Redesigning a minibinder for a Kutzneria N-acetyltransferase

The site on this target poses a mixed chemical problem. Greasy side chains from its helices lie next to acidic ones, and beside them runs a strand edge with lysines and exposed backbone. A binder must cover the greasy part without burying unpaired charge, and must suit the lysines as well. The target is ribosomal-protein-alanine N-acetyltransferase from Kutzneria, possibly a single domain of it. The binder is a 76-residue minibinder. Structures and binding outcomes alike were computed, not measured.

Target sequence: MTPTLRSERLLLSPYTPEDETDFVALLRDEEVCKWMGQERQPEETIRSLFGLLFTEVYPKNMFDVWAVRLDGRYIGHAELKKTGNVDGHEVICALVRDVWRMGLGTELSYRVVDYGFDELGLDAVHGCVAAENTRSLAMALKAGFEIVRDVTGEDGKVTRVVTLRAADRQLARQ
Starting binder sequence: KKLTKKELEEEAEKLMEEIVEFKINPGPPSVEKLKKLFKDFEEALEEAAERGYDPEIFKKAKAYFILMNFPGFFVE

This is the structural model for those sequences.
């Protein structure tokens, strides 16, 4: 079951049905999609995805998914899950544009990573960063992640797979 | 085209079952099997669309497809 987590500034909690509008708006934002390396999906598809959180993901404990709040305001989305992109667990984070470049992405990523290591006992966590997203890549490298491979999609876009091992976590905290 | 409605729905079912198994089981993922199932489901969607057939199981399967491939994104 997805737990409630806290960091210095952020509250991470399971989604509730009242979050649908915010979820859809975030995941259909063109800049968010661009930096996530994803085509923007139809609204109906994103609403169906939101519905699956309550009918499949949470009831079956398929993976962890959080609504992210700053001072009570919804500002983002986080996941920790096995994907087809990596052999292991991937950290997925997205924030609304008006809070970018405030250190919140780093804080969010660290909190999810700590949960993966401390509560799930993972030996490593992974991330997928669009090669064009040099700011997020720089943040991941500073946090102790290392690039382990590149993946080129059918559209020619390159995604960098980054990995942080539990043993290296303490060196990353500054 | 040549697939029955049952066979079109079976492609959606196969994909969803493999996605659930992939997410729950700890073993290494079978990426090639998932890629084939994704392609087969996409072809079934195209054939069904040409025939005006859009069953509810397709909506569920499309959402499962996205659950598999939600990208990572780190922001500063």
């Amino acid at each position: 079951m997805t737990p409630t987590l806290r960091s210095e500034r952020l509250l991470l909690s399971p989604y509730t049905p009242e979050d649908e509008t915010d979820f859809v708006a975030l995941l259909r934002d063109e800049e968010v999609c661009k930096w996530m390396g994803q085509e923007r999906q139809p609204e109906e598809t994103i609403r169906s995805l939101f519905g699956l959180l309550f009918t499949e993901v949470y009831p079956k404990n398929m993976f962890d998914v959080w609504a992210v709040r700053l001072d009570g305001r919804y500002i983002g989305h986080a996941e920790l899950k096995k994907t087809g992109n990596v052999d292991g667990h991937e950290v997925i984070c997205a924030l609304v544009r008006d809070v970018w470049r405030m250190g919140l992405g780093t804080e969010l990523s660290y909190r999810v990573v700590d949960y993966g290591f401390d509560e799930l006992g993972l030996d490593a966590v992974h991330g997928c960063v669009a090669a064009e997203n040099t700011r997020s890549l720089a943040m991941a490298l500073k946090a102790g992640f290392e690039i382990v491979r590149d993946v080129t999609g059918e559209d020619g876009k390159v995604t960098r797979v980054v990995t942080l091992r539990a043993a290296d976590r303490q060196l990353a905290r500054q | 085209k040549k697939l029955t409605k049952k066979e079109l729905e079976e492609e959606a079912e196969k994909l969803m079952e493999e996605i659930v198994e992939f997410k729950i089981n700890p073993g290494p993922p079978s990426v090639e099997k998932l890629k084939k199932l994704f392609k087969d489901f996409e072809e079934a969607l195209e054939e069904a669309a040409e025939r005006g057939y859009d069953p509810e199981i397709f909506k569920k399967a499309k959402a499962y497809f996205i659950l598999m491939n939600f990208p990572g994104f780190f922001v500063e």

In the starting model, binder helix 3 lay against target Leu49, Leu52 and Glu56. Helix 1 ran past target Met62, Phe63 and Lys82, and the C-terminal loop reached target Leu27, Gln38 and Ile92. Each candidate below was compared with the running best, meaning the best design so far.

1. The first candidate carried Leu67Ile, in helix 3. The deal with this variant was that it was predicted to bind about the same, so the running best stayed as it was. Leu67 had packed against target Leu49, Leu52, Val57 and Phe63; Ile67 kept only Leu49 and Phe63. The backbone hydrogen bond to Lys81 survived. One aliphatic side chain replaced another of equal size, which may be why little changed.

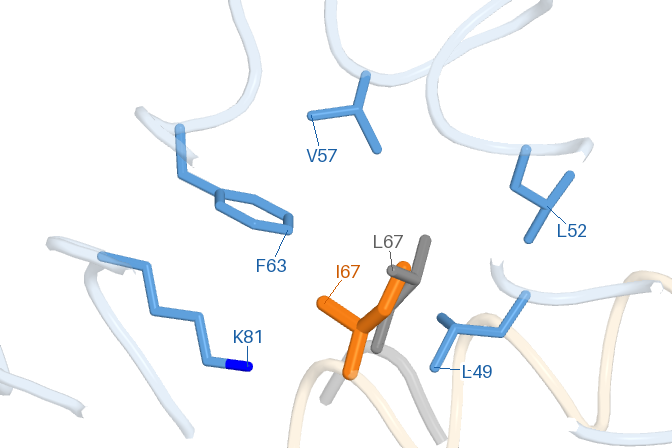
Close-up of Leu67Ile, with the old side chain in gray, the new one in orange and target Leu49, Leu52, Val57, Phe63 and Lys81 in blue. Here and below, any dashes link polar atoms that lie close in one sampled model; only those that persist from model to model count as bonds in the text.

2. What Met68Asn did, near the end of helix 3, was leave predicted binding as it was, and it was not carried forward. Met68 had made only slight contact with target Thr83 and Gly84, and Asn68 made slight contact with Thr83 alone. With so little resting on this side chain, its polarity probably mattered little.

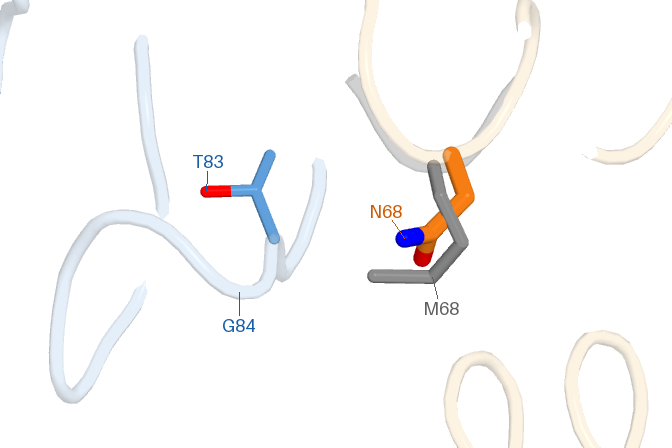
Close-up of Met68Asn, with target Thr83 and Gly84.

3. The next candidate paired Tyr64Phe, in helix 3, with Pro71Gly, in the C-terminal loop. With both swapped in, the design ended up a stronger predicted binder and became the running best. Phe64 still covered target Leu52 and Glu56 but gave up the tyrosine's hydrogen bond to Glu56. Gly71 exchanged packing against Gln38 for a backbone hydrogen bond to it. Nearby, Phe70 gained a backbone hydrogen bond to Lys81, Gly72 paired backbone to backbone with Cys93, and Phe73 met Val91. The added loop contacts may have helped, but the two substitutions were not separated.

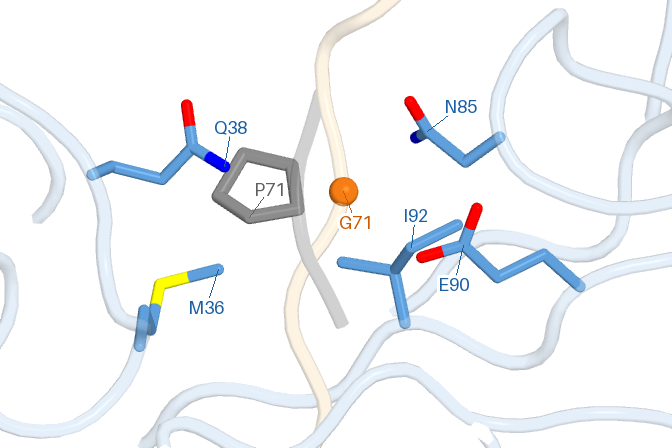
Close-up of Pro71Gly, with target Met36, Gln38, Asn85, Glu90 and Ile92.

4. Lys23Tyr, in helix 1, seemed to enhance predicted affinity, and it was carried forward. Lys23 had rested on target Met62 and Phe63, with its side chain hydrogen-bonded to the backbone of Lys82. Tyr23 lost that bond but packed against all three residues. Several backbone hydrogen bonds in the C-terminal loop disappeared, so the gain was not uniform. A neutral aromatic ring probably suits a greasy patch bordered by lysines better than another positive charge does.

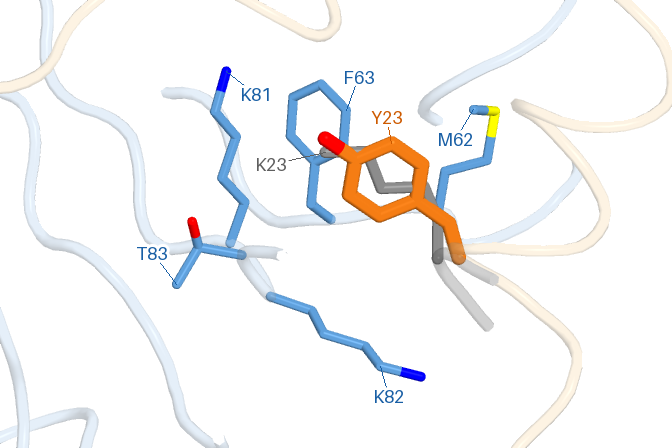
Close-up of Lys23Tyr, with target Met62, Phe63, Lys81, Lys82 and Thr83.

5. The Val31Glu mutant, in helix 2, looked like a wash in predicted binding, and the running best was kept. Val31 had packed against target Gly84. Glu31 lay instead against Val86 and Asp87 and formed a salt bridge with Arg149. Attraction to the arginine may have been offset by repulsion from the nearby aspartate.

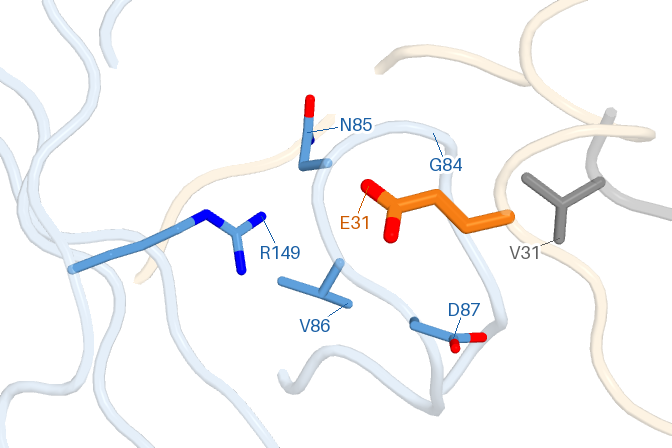
Close-up of Val31Glu, the old binder laid onto the new pose, with target Gly84, Asn85, Val86, Asp87 and Arg149.

6. Binding was evaluated computationally for Phe22Leu, in helix 1, together with Val75Thr, in the C-terminal loop; the pair neither helped nor hurt, and neither was kept. Phe22 had packed against target Lys82 and Thr83, while Leu22 held no steady contact. Thr75 left Trp100 for Gly105 and gained a backbone hydrogen bond to Ser136. New contacts elsewhere, including Pro29 against Lys82, may have balanced the loss, though the pair cannot show what each substitution did.

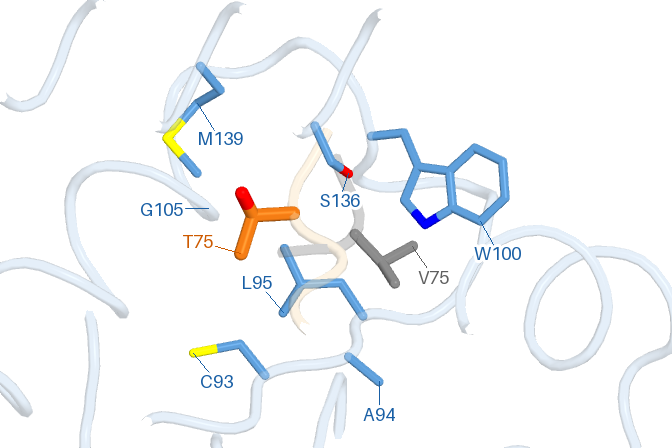
Close-up of Val75Thr, with target Cys93, Ala94, Leu95, Trp100, Gly105, Ser136 and Met139.

7. For Ile24Ala, in helix 1, the story was that the variant was predicted to bind about as well as the running best, which did not change. Ile24 had made only light contact with target Lys60 and Met62, and Ala24 kept just a trace of the former. Phe22 also lost its packing against Lys82, and Val31 its packing against Gly84. Trimming a side chain that touched so little probably cost little in itself.

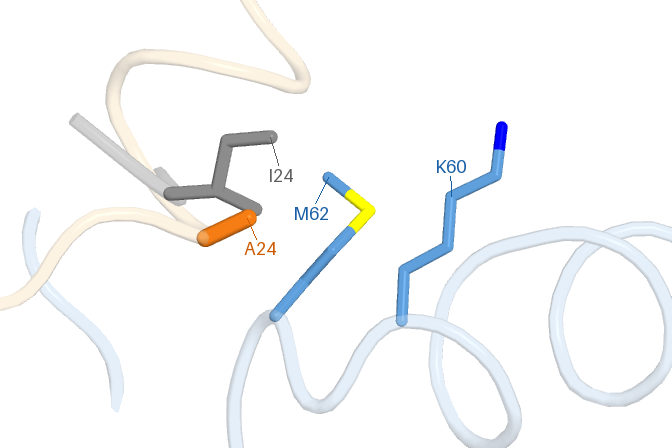
Close-up of Ile24Ala, with target Lys60 and Met62.

8. What Tyr23Arg did, in helix 1, was reduce predicted binding by a large margin, so Tyr23 stayed. The arginine still packed against target Met62, and its side chain hydrogen-bonded to the backbone of Lys82, but contact with Phe63 and packing against Lys82 were gone. Bringing a positive charge back beside Lys81 and Lys82 is a likely reason.

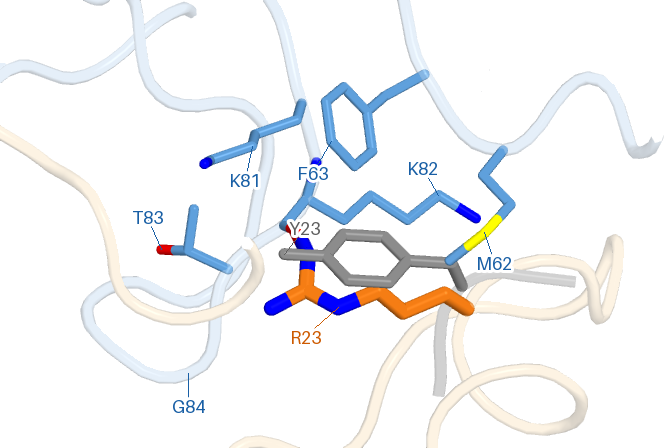
Close-up of Tyr23Arg, with target Met62, Phe63, Lys81, Lys82, Thr83 and Gly84.

9. Another candidate combined Phe64Glu and Asn69Thr, both in helix 3. Swapping them in gave a far weaker predicted binder, and both were dropped. Phe64 had covered target Leu52 and Glu56; Glu64 only grazed Leu52 and Met62. Thr69 lost the backbone hydrogen bond that Asn69 had made to Gln38. An acidic side chain is a poor match for a leucine and a glutamate, which makes Glu64 a suspect, but the pair alone does not prove it.

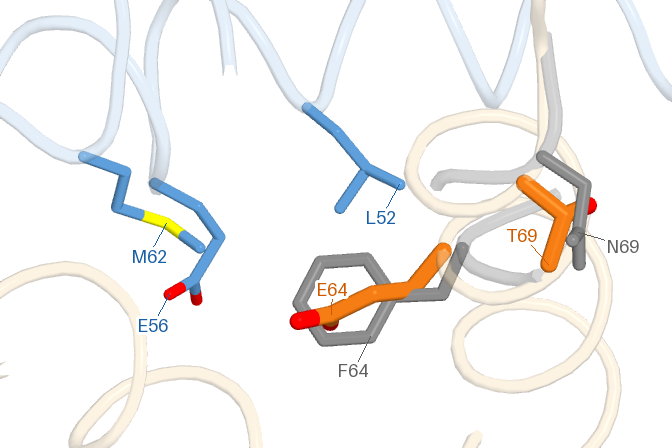
Close-up of Phe64Glu and Asn69Thr, with target Leu52, Glu56 and Met62.

10. Asn69Val, in helix 3, seemed to leave predicted affinity intact, and the running best stood. As with threonine at this position, the backbone hydrogen bond to target Gln38 was lost, leaving faint contact with Gln38 and Asn85. Backbone hydrogen bonds from Gly71 to Gln38, Phe74 to Cys93 and Val75 to Ser136 appeared, and may have made up for it.

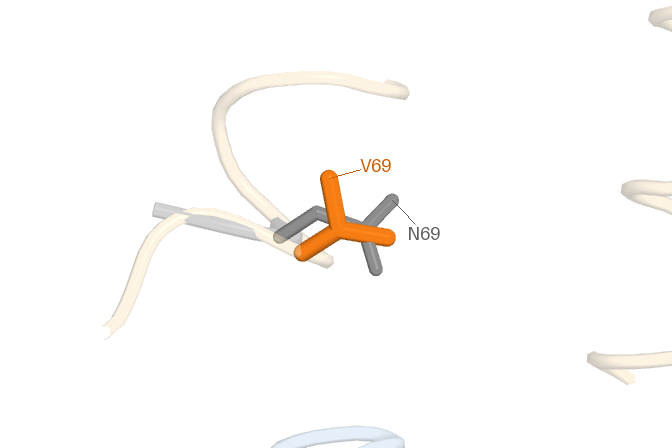
Close-up of Asn69Val, with no target residue close enough to be drawn.

11. The Lys62Leu mutant, in helix 3, looked like a wash by prediction, and it was not adopted. Lys62 had only brushed target Gln41, and Leu62 had no steady contact at all. The side chain probably sits too far out for its charge to matter much here.

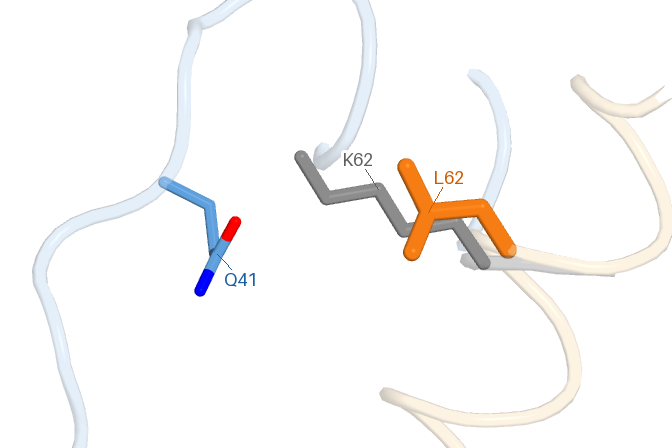
Close-up of Lys62Leu, with target Gln41.

12. Binding was evaluated computationally for Ile19Arg, in helix 1, which hurt it badly, so Ile19 was retained. Ile19 had made only minor contact with target Met62. The arginine variant could not be placed on the target with any confidence, so its contacts cannot be read. That slight earlier contact does not explain so large a drop.

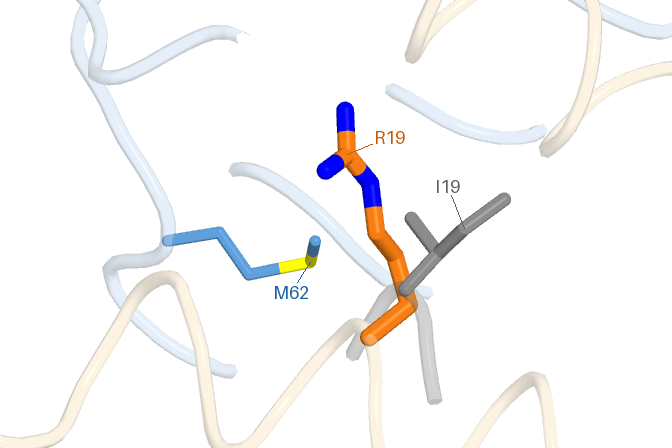
Close-up of Ile19Arg, with target Met62.

13. The deal with Phe73Lys, in the C-terminal loop, was that it was predicted to bind better, and it became part of the running best. Phe73 had packed against target Trp35, Met36 and Val129 and paired backbone to backbone with Cys128. Lys73 formed a salt bridge with Asp155, though it also sat near Lys157. The whole pose shifted: Tyr23 now packed against Lys81, Asn25 gained a backbone hydrogen bond to Lys82, and Phe74 met Gly84. The new salt bridge may have contributed, but so may the shift.

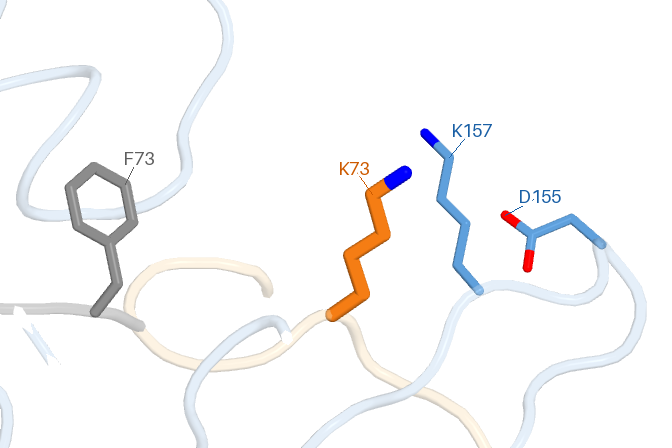
Close-up of Phe73Lys, the old binder laid onto the new pose, with target Asp155 and Lys157.

14. What Ala63Gly did, in helix 3, was reduce predicted binding, so Ala63 stayed. Ala63 had packed against target Ser48 and Leu49, whereas Gly63 made only weak contact with Leu49 and Leu52. Also lost were the salt bridge from Lys60 to Glu56, the packing of Ile66 against Leu49 and a backbone hydrogen bond from Met68 to Lys81. Glycine has no side chain to fill the space, which probably loosened this stretch.

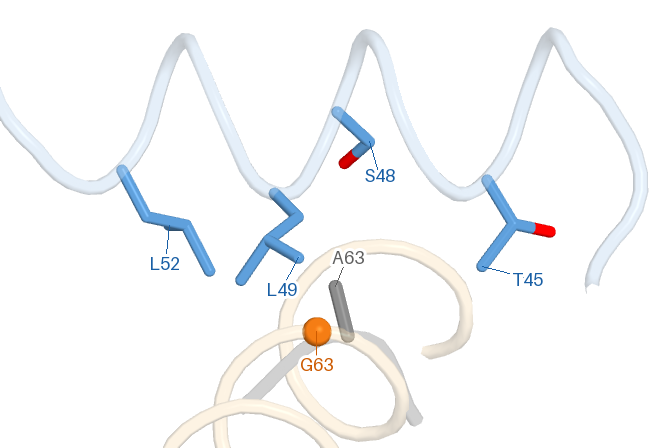
Close-up of Ala63Gly, with target Thr45, Ser48, Leu49 and Leu52.

15. The next candidate joined Lys35Arg, in helix 2, to Phe70Ile, in the C-terminal loop. Together they made a weaker predicted binder, and neither was kept. Arg35 gained a side-chain hydrogen bond to the backbone of target Gly84 but lay near Arg149. Ile70 held on to Met36, Leu49 and Glu79, and kept its backbone hydrogen bond to Lys81, but lost Leu27 and Gln38. The smaller side chain may cover less, yet the pose also shifted and the two effects remain tangled.

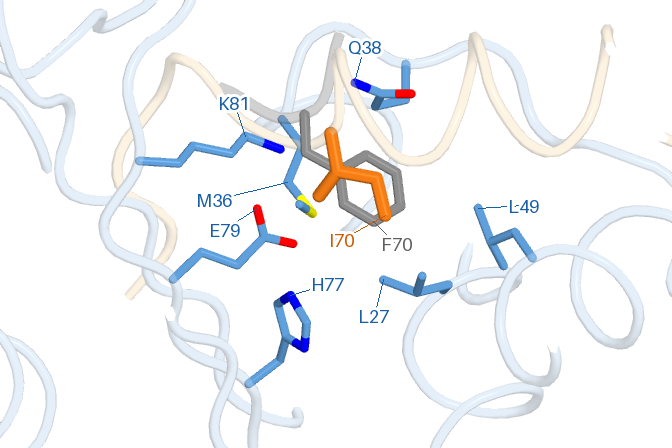
Close-up of Phe70Ile, with target Leu27, Met36, Gln38, Leu49, His77, Glu79 and Lys81.

16. Ile24Leu, in helix 1, combined with Ala63Gly, in helix 3, seemed to diminish predicted affinity severely, and the running best was unchanged. Gly63 again lost its packing against target Ser48 and Leu49. Leu24 only skimmed Lys60, Asn61 and Met62, where Ile24 had packed against Met62. Since Ala63Gly alone did less damage, Leu24 probably added to the harm.

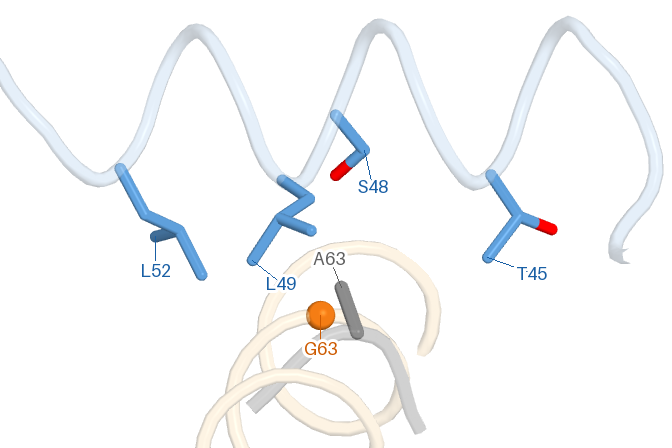
Close-up of Ala63Gly in the candidate that also carried Ile24Leu, with target Thr45, Ser48, Leu49 and Leu52.

17. The mutant with Val20Met, in helix 1, and Lys35Tyr, in helix 2, looked like a step backward in predicted binding, and neither substitution was kept. Met20 packed against target Glu56 as well as Met62, and Tyr35 traded slight contact with Glu154 for slight contact with Gly84. The pose shifted, and Phe22 lost Thr83 and Gly84. That loss may matter more than the extra reach of Met20, but the pair leaves the cause open.

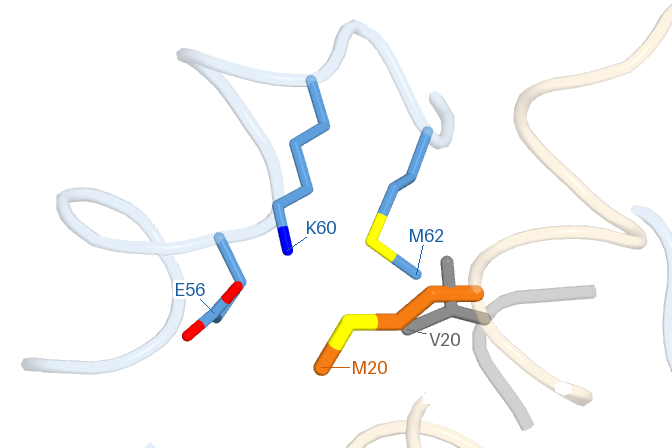
Close-up of Val20Met, with target Glu56, Lys60 and Met62.

The overall best was therefore the design carrying Lys23Tyr, Tyr64Phe, Pro71Gly and Phe73Lys, predicted to bind far better than the start.

Final binder sequence: KKLTKKELEEEAEKLMEEIVEFYINPGPPSVEKLKKLFKDFEEALEEAAERGYDPEIFKKAKAFFILMNFGGKFVE

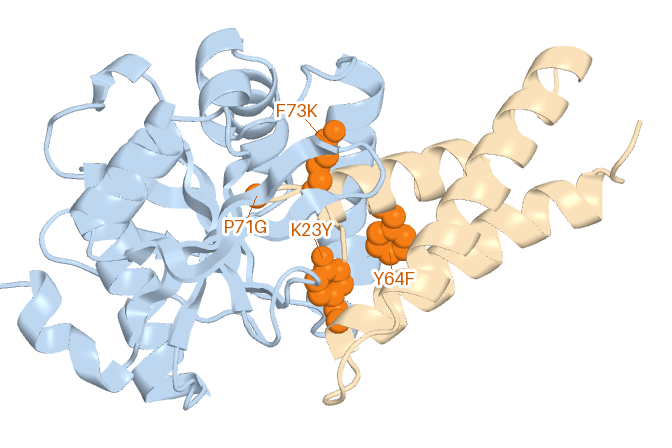
The whole final complex, with the target in pale blue, the binder in pale orange and the side chains that differ from the start as orange spheres.

What this target wants from a binder

The predictions favor an aromatic, uncharged residue at binder position 23, where tyrosine covers target Met62 and Phe63 beside Lys81 and Lys82. Lysine was worse there and arginine far worse, the clearest lesson of the run. Position 63 favors alanine, small but not absent, against target Ser48 and Leu49. Position 64 appears to want a greasy ring over Leu52 and Glu56, and an acid there is best avoided, though both tests came with a second substitution. At position 73, lysine was favored over phenylalanine, plausibly because it can pair with target Asp155.

Keep isoleucine at position 19; arginine was strongly disfavored, for reasons the contacts do not show. Phenylalanine at 70 and valine at 20 are the safer choices, but their replacements were tested only alongside changes at 35. Positions 31, 62, 67, 68 and 69 each tolerated a single substitution, so they offer room for other needs. Position 24 accepted alanine in an earlier pose, while leucine looked harmful later. Overall, the predictions favor greasy cover for the helices, no added positive charge near Lys81 and Lys82, and a charge in the loop only where an opposite partner is within reach.